Target, a helix-turn-helix domain-containing protein from Pseudonocardiaceae: MTAAHPDVAALLAQVVQLLASHSHEPATVPQPREPTPASVMLTVEEAAERLRIGRTTAWNLVKSGELRSVSIGRLRRVPAAEVQSYADQLMRGN

Starting nanobody, numbered sequentially along the chain: QVQLQESGGGLVQAGGSLRLSCAASGNIDSFIVMGWYRQAPGKEREFVAAIFEEGTTNYADSVKGRFTISRDNAKNTVYLQMNSLKPEDTAVYYCASGRGKYWGQGTQVTVSS

Modelled complex:
Amino acid sequence: MTAAHPDVAALLAQVVQLLASHSHEPATVPQPREPTPASVMLTVEEAAERLRIGRTTAWNLVKSGELRSVSIGRLRRVPAAEVQSYADQLMRGN
Amino acid sequence: QVQLQESGGGLVQAGGSLRLSCAASGNIDSFIVMGWYRQAPGKEREFVAAIFEEGTTNYADSVKGRFTISRDNAKNTVYLQMNSLKPEDTAVYYCASGRGKYWGQGTQVTVSS
Repeated sequence: MTAAHPDVAALLAQVVQLLASHSHEPATVPQPREPTPASVMLTVEEAAERLRIGRTTAWNLVKSGELRSVSIGRLRRVPAAEVQSYADQLMRGN
Repeated sequence: QVQLQESGGGLVQAGGSLRLSCAASGNIDSFIVMGWYRQAPGKEREFVAAIFEEGTTNYADSVKGRFTISRDNAKNTVYLQMNSLKPEDTAVYYCASGRGKYWGQGTQVTVSS
């Protein structure tokens, strides 16, 4: 079930399916909860693959701050939750 | 400073076509992804199409096969070719970039029966 079709539309469909069918959350939690994928850290290349964009484009999003990331020494990592947030925001227009 | 300027909206009969343009100026780092969104009266704004700097595109299901997004990087301009227009396509169309940081003023598209 790992990320087999990573484009923005496919990623959003996958998110909707997770929210609606797979893990119907315990009802009506008013509290924002930590996104489940927040604990998974991706390379920029892995983030690009999930978004189905070019590696250079993903790096440009990281450099511009549009795709949030963290530095650990020379390593750049993108939380999986941030990839999801980016895709969701793109499809909502906010 | 980034500015986005839409043009090409208007009144068209159902089945017709329009081409929207969005001229972008300012910091190039703000144009990695550009997109079109629309808002009909009384409805929430919805995604129409997006294009990344390398040409990857995404479309809302409601417009696939009818609308085509493209970009001319030399002109910093993004286009939305809208074919086979339907009355439900009537909306104000907005160009946006920068993860929603920059928006144009919108251009009205009205599709009459």

All structures and binding effects described here are computed predictions, not measurements.

## Trial 1: I32W+F52K+R99Q

In the binder, Ile32 (CDR1) rests on target Asn60 and Leu61, and Phe52 (CDR2) on target Ile53, Thr57, Tyr86 and Leu90. Arg99 (CDR3) forms a salt bridge with target Glu82 and hydrogen bonds with Glu66, Ser85 and Gln89.

Versus the starting baseline, this variant is predicted to be a far weaker binder. It has no reliable pose. Burying a lysine and losing the salt bridge could both hurt, but their effects cannot be separated.

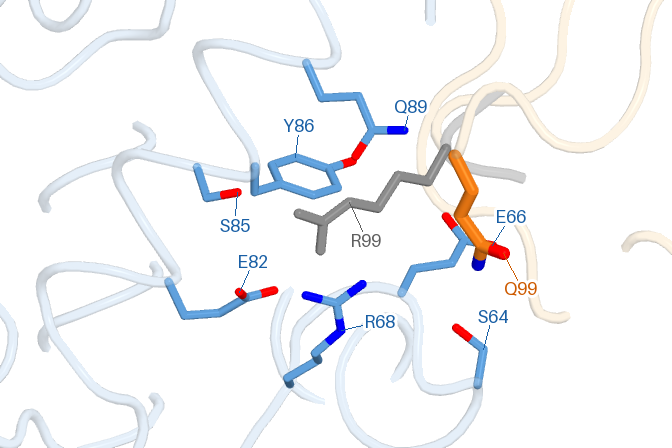
R99Q overlaid on the baseline pose near target Glu66, Glu82 and Gln89, with the old side chain gray, the new one orange and target residues blue. Here and below, any dashes link polar atoms that lie close in one sampled model; the text goes by what most predictions agree on, which may be fewer bonds.

## Trial 2: E54D+G100Q

Binder Glu54 (CDR2) lies against target Ile53 and hydrogen-bonds to Thr57 and the Gly54 backbone. Binder Gly100 (CDR3) only grazes target Asn94.

With both mutations, the binder is predicted to bind more tightly, and this becomes the baseline. Asp54 keeps both hydrogen bonds but leaves Ile53, while Gln100 adds one to the target's Gln89 backbone. Framework Trp103 loses contact with target Gly93. The added bond or the shorter, less flexible acid may account for the gain.

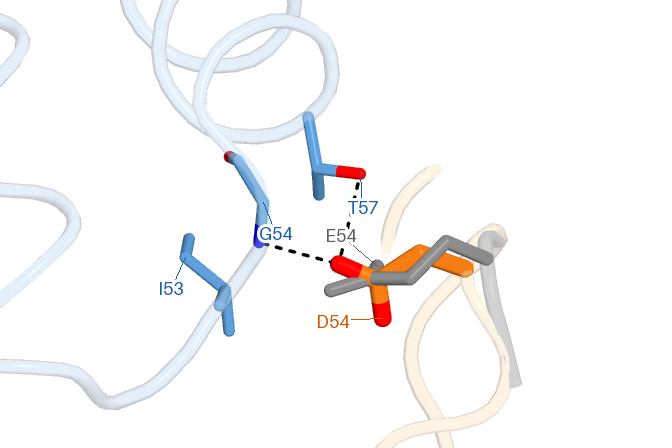
E54D beside target Ile53, Gly54 and Thr57.

## Trial 3: S30K

Binder Ser30, in CDR1, has no stable contact with the target.

The modeled S30K mutation appears to enhance binding and joins the baseline. Lys30 only brushes target Ser64 and Glu66. Attraction to the glutamate is plausible, but such faint contacts do not really explain the gain.

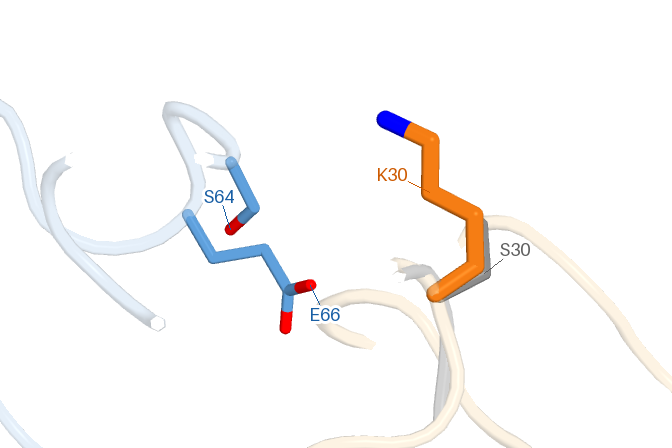
S30K beside target Ser64 and Glu66.

## Trial 4: E53D+D54N+T56G

All three positions are in the binder's CDR2. Glu53 rests on target Thr57 and hydrogen-bonds to Asn60, Asp54 bonds to target Gly54 and Thr57, and Thr56 lies against target Ile53.

Versus the baseline, the variant is predicted to bind far more weakly and is dropped. No dependable pose emerges. Shortening one acid, neutralizing another and removing a side chain may together undo the loop's fit.

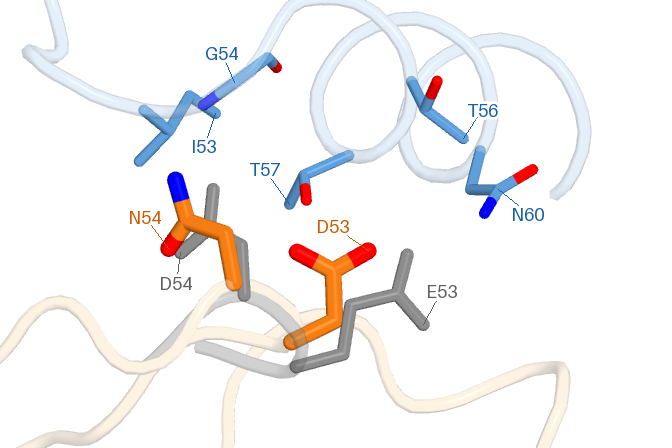
D54N and E53D overlaid on the baseline pose near target Gly54, Thr57 and Asn60.

## Trial 5: F52L+D54E

Binder Phe52 sits against target Ile53, Thr57, Tyr86 and Leu90, while binder Asp54 hydrogen-bonds to Gly54 and Thr57.

With these mutations, predicted binding is much looser, so the baseline stands. The pose is uncertain. Since the starting design docks with Glu54, loss of the aromatic ring is the likelier cause.

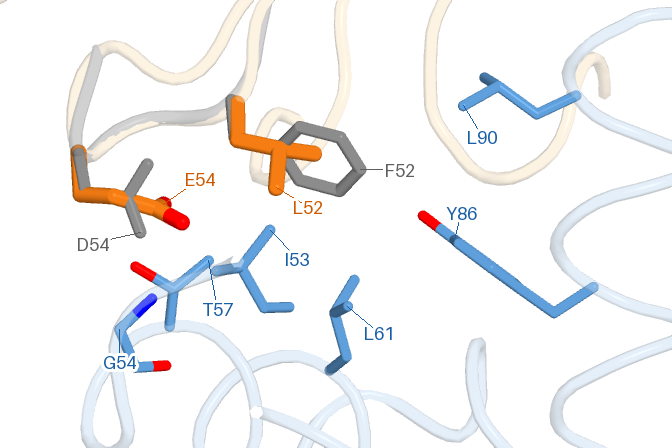
F52L and D54E overlaid on the baseline pose near target Ile53, Thr57, Tyr86 and Leu90.

## Trial 6: D29Y+I32V+T56Y

In CDR1, Asp29 skims target Ser64 and Glu66, and Ile32 meets target Asn60 and Leu61. In CDR2, Thr56 touches target Ile53.

As modeled, this combination severely impairs binding and is discarded. It cannot be placed reliably on the target. Valine may cover Leu61 less well, or a tyrosine may crowd the interface, but no contacts are available to decide.

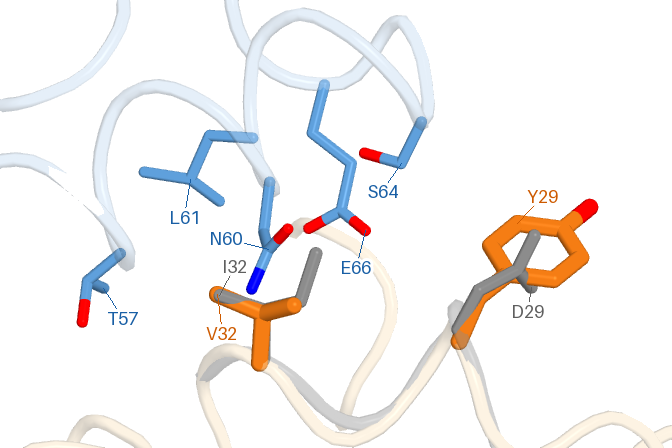
I32V and D29Y overlaid on the baseline pose near target Asn60, Leu61, Ser64 and Glu66.

## Trial 7: D29E+F52G+R99K

Binder Asp29 lies at the interface edge, Phe52 covers the patch around target Tyr86 and Leu90, and Arg99 links target Glu66, Glu82, Ser85 and Gln89.

Against the baseline, this variant is expected to be a much weaker binder and is not kept. Its pose is unresolved. Glycine presumably leaves the patch uncovered, and lysine, though still positive, offers fewer hydrogen bonds than arginine.

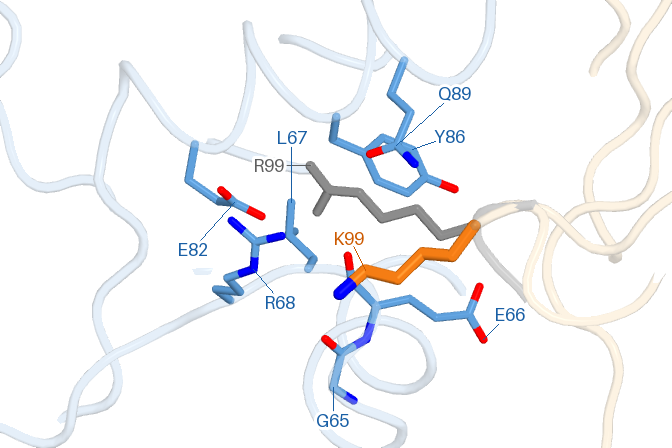
R99K overlaid on the baseline pose near target Glu66, Glu82 and Gln89.

## Trial 8: I32T+T56V+N58T

Binder Ile32 contacts target Asn60 and Leu61, and binder Thr56 contacts Ile53. Asn58, in CDR2, lightly touches target Leu90 and Met91.

Once these mutations are in, the binder is predicted to bind far more loosely, and the baseline stays. Thr32 retains only Leu61, Val56 still meets Ile53, and Thr58 has no lasting contact. Binder Lys30 gains a hydrogen bond to the target's Ser64 backbone. Reduced packing at positions 32 and 58 may outweigh that gain.

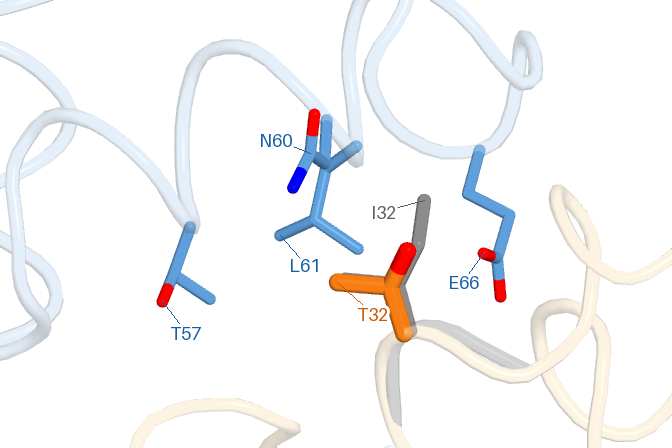
I32T near target Asn60 and Leu61, with the baseline binder overlaid on the new pose.

## Trial 9: D54E+R99G

Binder Asp54 bonds to target Gly54 and Thr57. Binder Arg99 pairs with target Glu82 and lies along Glu66, Tyr86 and Gln89.

This modeled pair appears to impair binding greatly and is dropped. Glu54 recovers its original contacts, while Gly99 keeps only its own backbone's hydrogen bonds to Glu66 and Gln89. The missing arginine side chain is probably the main cost, although the mutation at 54 may contribute.

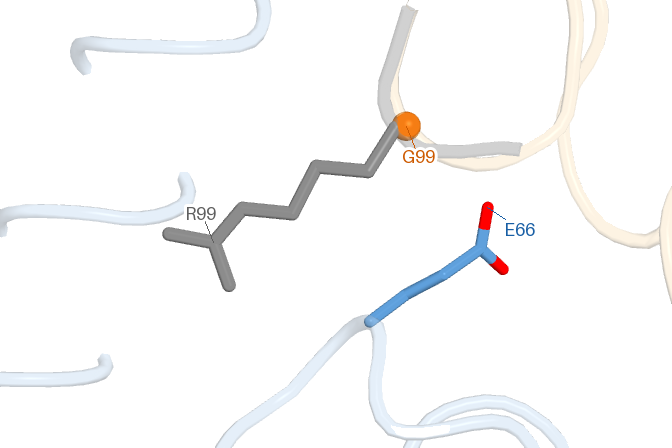
R99G near target Glu66, with the baseline binder overlaid on the new pose.

## Trial 10: V33A+A50V+N58Y

Binder Val33 (CDR1) grazes target Glu66, Tyr86 and Leu90. In CDR2, Ala50 rests on target Leu90, and Asn58 brushes Leu90 and Met91.

Versus the baseline, this variant is predicted to be the stronger binder and replaces it. Ala33 just reaches Tyr86, and Val50 stays on Leu90. Tyr58 lies against Met91 and hydrogen-bonds to the target's Leu51 backbone. Fuller coverage of this nonpolar surface probably helps, though no mutation is tested alone.

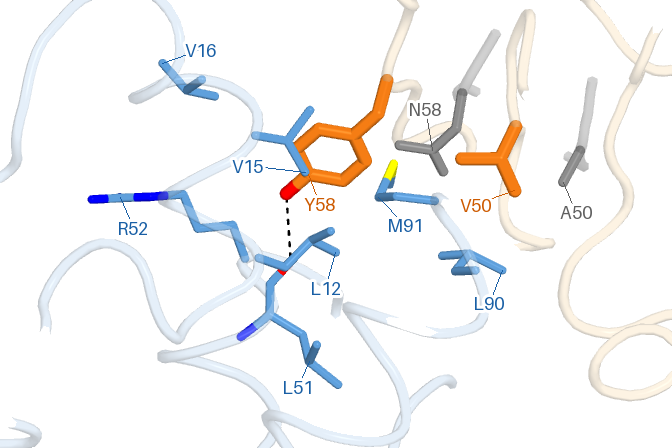
N58Y and A50V beside target Leu51, Leu90 and Met91.

## Trial 11: E53W+D54H

Binder Glu53 hydrogen-bonds to target Asn60, and binder Asp54 to target Thr57 and the Gly54 backbone.

With both replaced, computed binding is far looser, and the baseline is unchanged. The variant has no trustworthy pose. Bulky rings probably fit poorly where two acids accept hydrogen bonds at the start of a target helix.

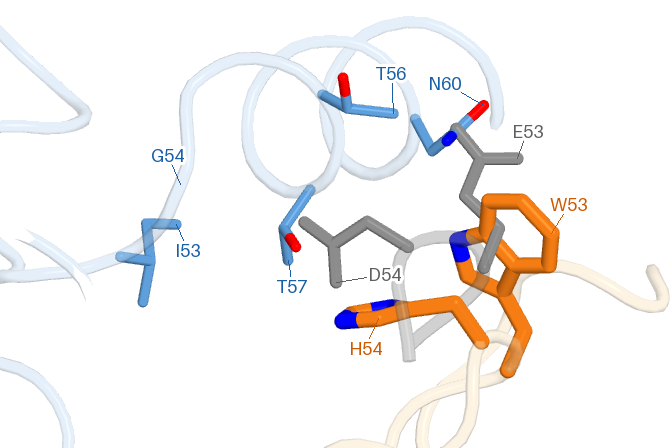
E53W and D54H beside target Gly54, Thr57 and Asn60.

## Trial 12: F52L

Binder Phe52 spans target Ile53 and Thr57 on one side and Tyr86 and Leu90 on the other.

Modeled alone, F52L appears to impair binding severely and is not kept. Leu52 holds Ile53 and Thr57 but loses Tyr86 and Leu90, while binder Glu53 adds packing against target Asn60. Being hydrophobic seems insufficient here, as the ring's breadth probably lets it bridge two target helices.

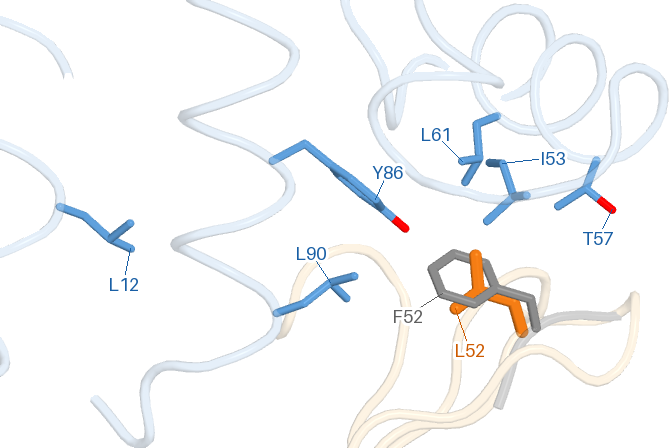
F52L among target Ile53, Thr57, Tyr86 and Leu90.

## Trial 13: D29N

Binder Asp29 makes only glancing contact with target Ser64 and Glu66.

The D29N variant is predicted to bind about as well as the baseline, which is retained. Asn29 makes the same faint contacts, suggesting that charge at this peripheral position matters little.

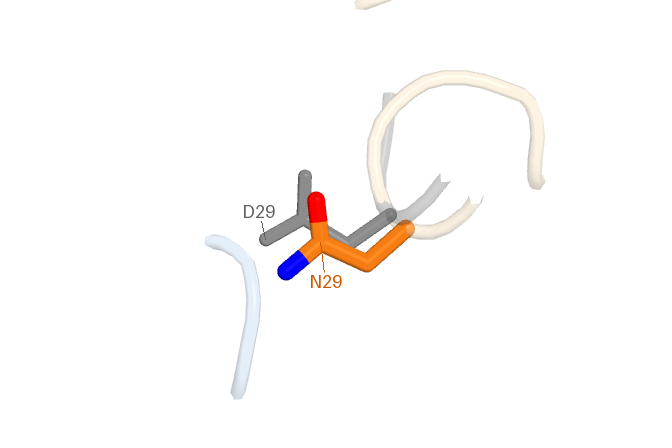
D29N, with no target residue close enough to be drawn.

## Trial 14: Y58R+R99N

Binder Tyr58 bonds to the target's Leu51 backbone and rests on Met91. Binder Arg99 holds the polar cluster around target Glu82.

With these mutations, the binder is expected to bind much more loosely, so neither is adopted. Arg58 keeps the Leu51 bond but loses Met91. Asn99 retains only packing and a backbone hydrogen bond with Glu66. The variant probably suffers at both sites.

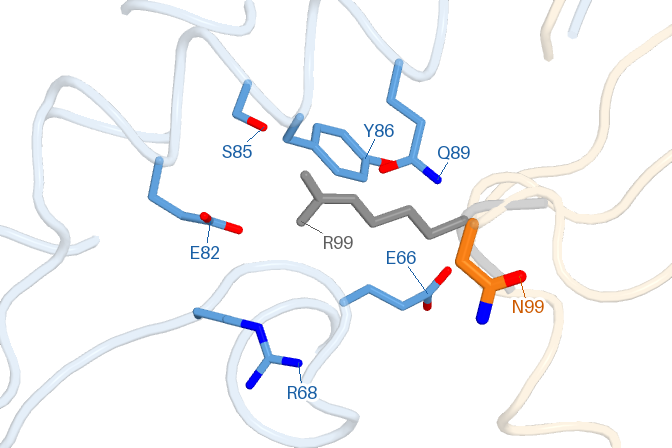
R99N near target Glu66, Glu82, Ser85 and Gln89.

## Trial 15: D54L+R99Y

Binder Asp54 accepts hydrogen bonds from target Gly54 and Thr57, and binder Arg99 makes the salt bridge to Glu82.

This modeled pair appears to weaken binding sharply and is discarded. No convincing pose is found. Leucine's side chain cannot hydrogen-bond and tyrosine lacks a positive charge, so two polar anchors may be lost at once.

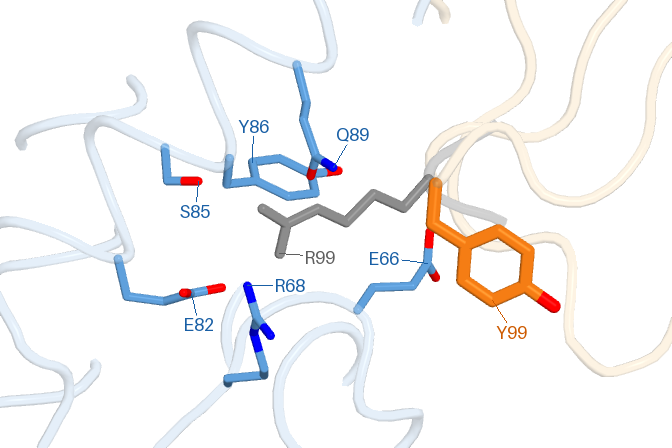
R99Y near target Glu66, Glu82, Tyr86 and Gln89.

## Trial 16: R99N

Binder Arg99 engages target Glu66, Glu82, Ser85, Tyr86 and Gln89, despite the like charge of nearby target Arg68.

Versus the baseline, R99N is predicted to be the weaker binder and is dropped. Asn99 only rests against Glu66, while binder Tyr58 picks up contact with target Asp7. Asparagine is neutral and probably too short to reach Glu82. The loss is smaller than in trial 14, suggesting that Y58R carries its own cost there.

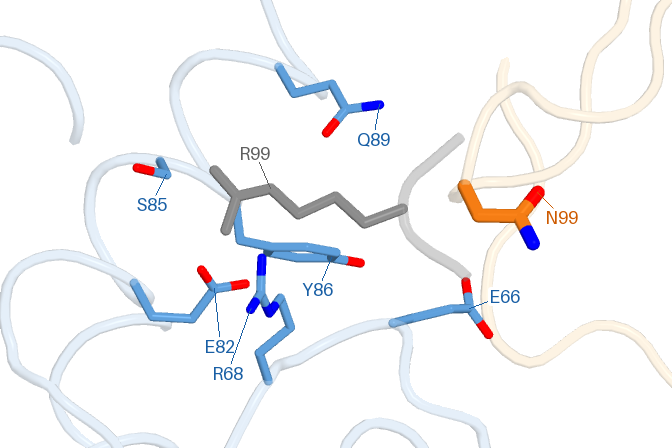
R99N beside target Glu66, Glu82, Ser85 and Gln89.

## What the target wants

The best design comes from trial 10. It carries S30K+V33A+A50V+E54D+N58Y+G100Q and is predicted to bind far better than the starting nanobody.

Final sequence: QVQLQESGGGLVQAGGSLRLSCAASGNIDKFIAMGWYRQAPGKEREFVAVIFEDGTTYYADSVKGRFTISRDNAKNTVYLQMNSLKPEDTAVYYCASGRQKYWGQGTQVTVSS

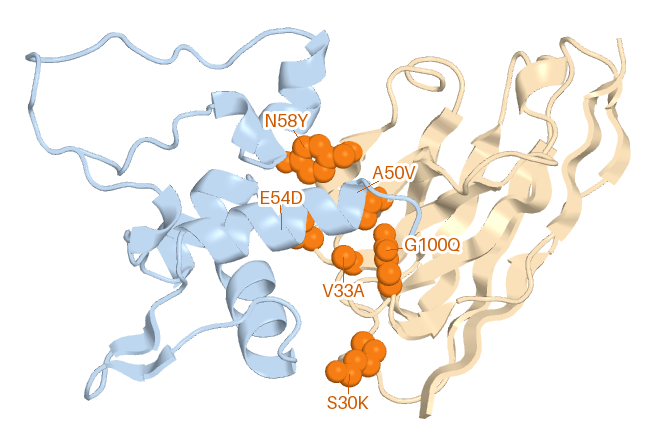
The final complex, with the target pale blue, the binder pale orange and the mutated side chains as orange spheres.

The predictions favor a nonpolar core built on binder Phe52, whose ring spans target Ile53, Thr57, Tyr86 and Leu90. Around it, binder Ile32 covers target Leu61, Val50 covers Leu90, and Tyr58 and framework Phe47 cover Met91.

They also favor polar anchors on either side. Binder Arg99 supplies a long, positive side chain for target Glu82 and its neighbors, while the acids Glu53 and Asp54 bond to target Asn60, Thr57 and Gly54. In the final model, binder Lys30, Tyr37, Tyr58 and Gln100 add hydrogen bonds to the target's backbone.

The clearest things to avoid are a smaller side chain at binder position 52 and a short, neutral one at 99. Bulky replacements at 53 and 54 and smaller ones at 32 also look unfavorable, though they are tested only in combination. Position 29 tolerates asparagine with no predicted benefit.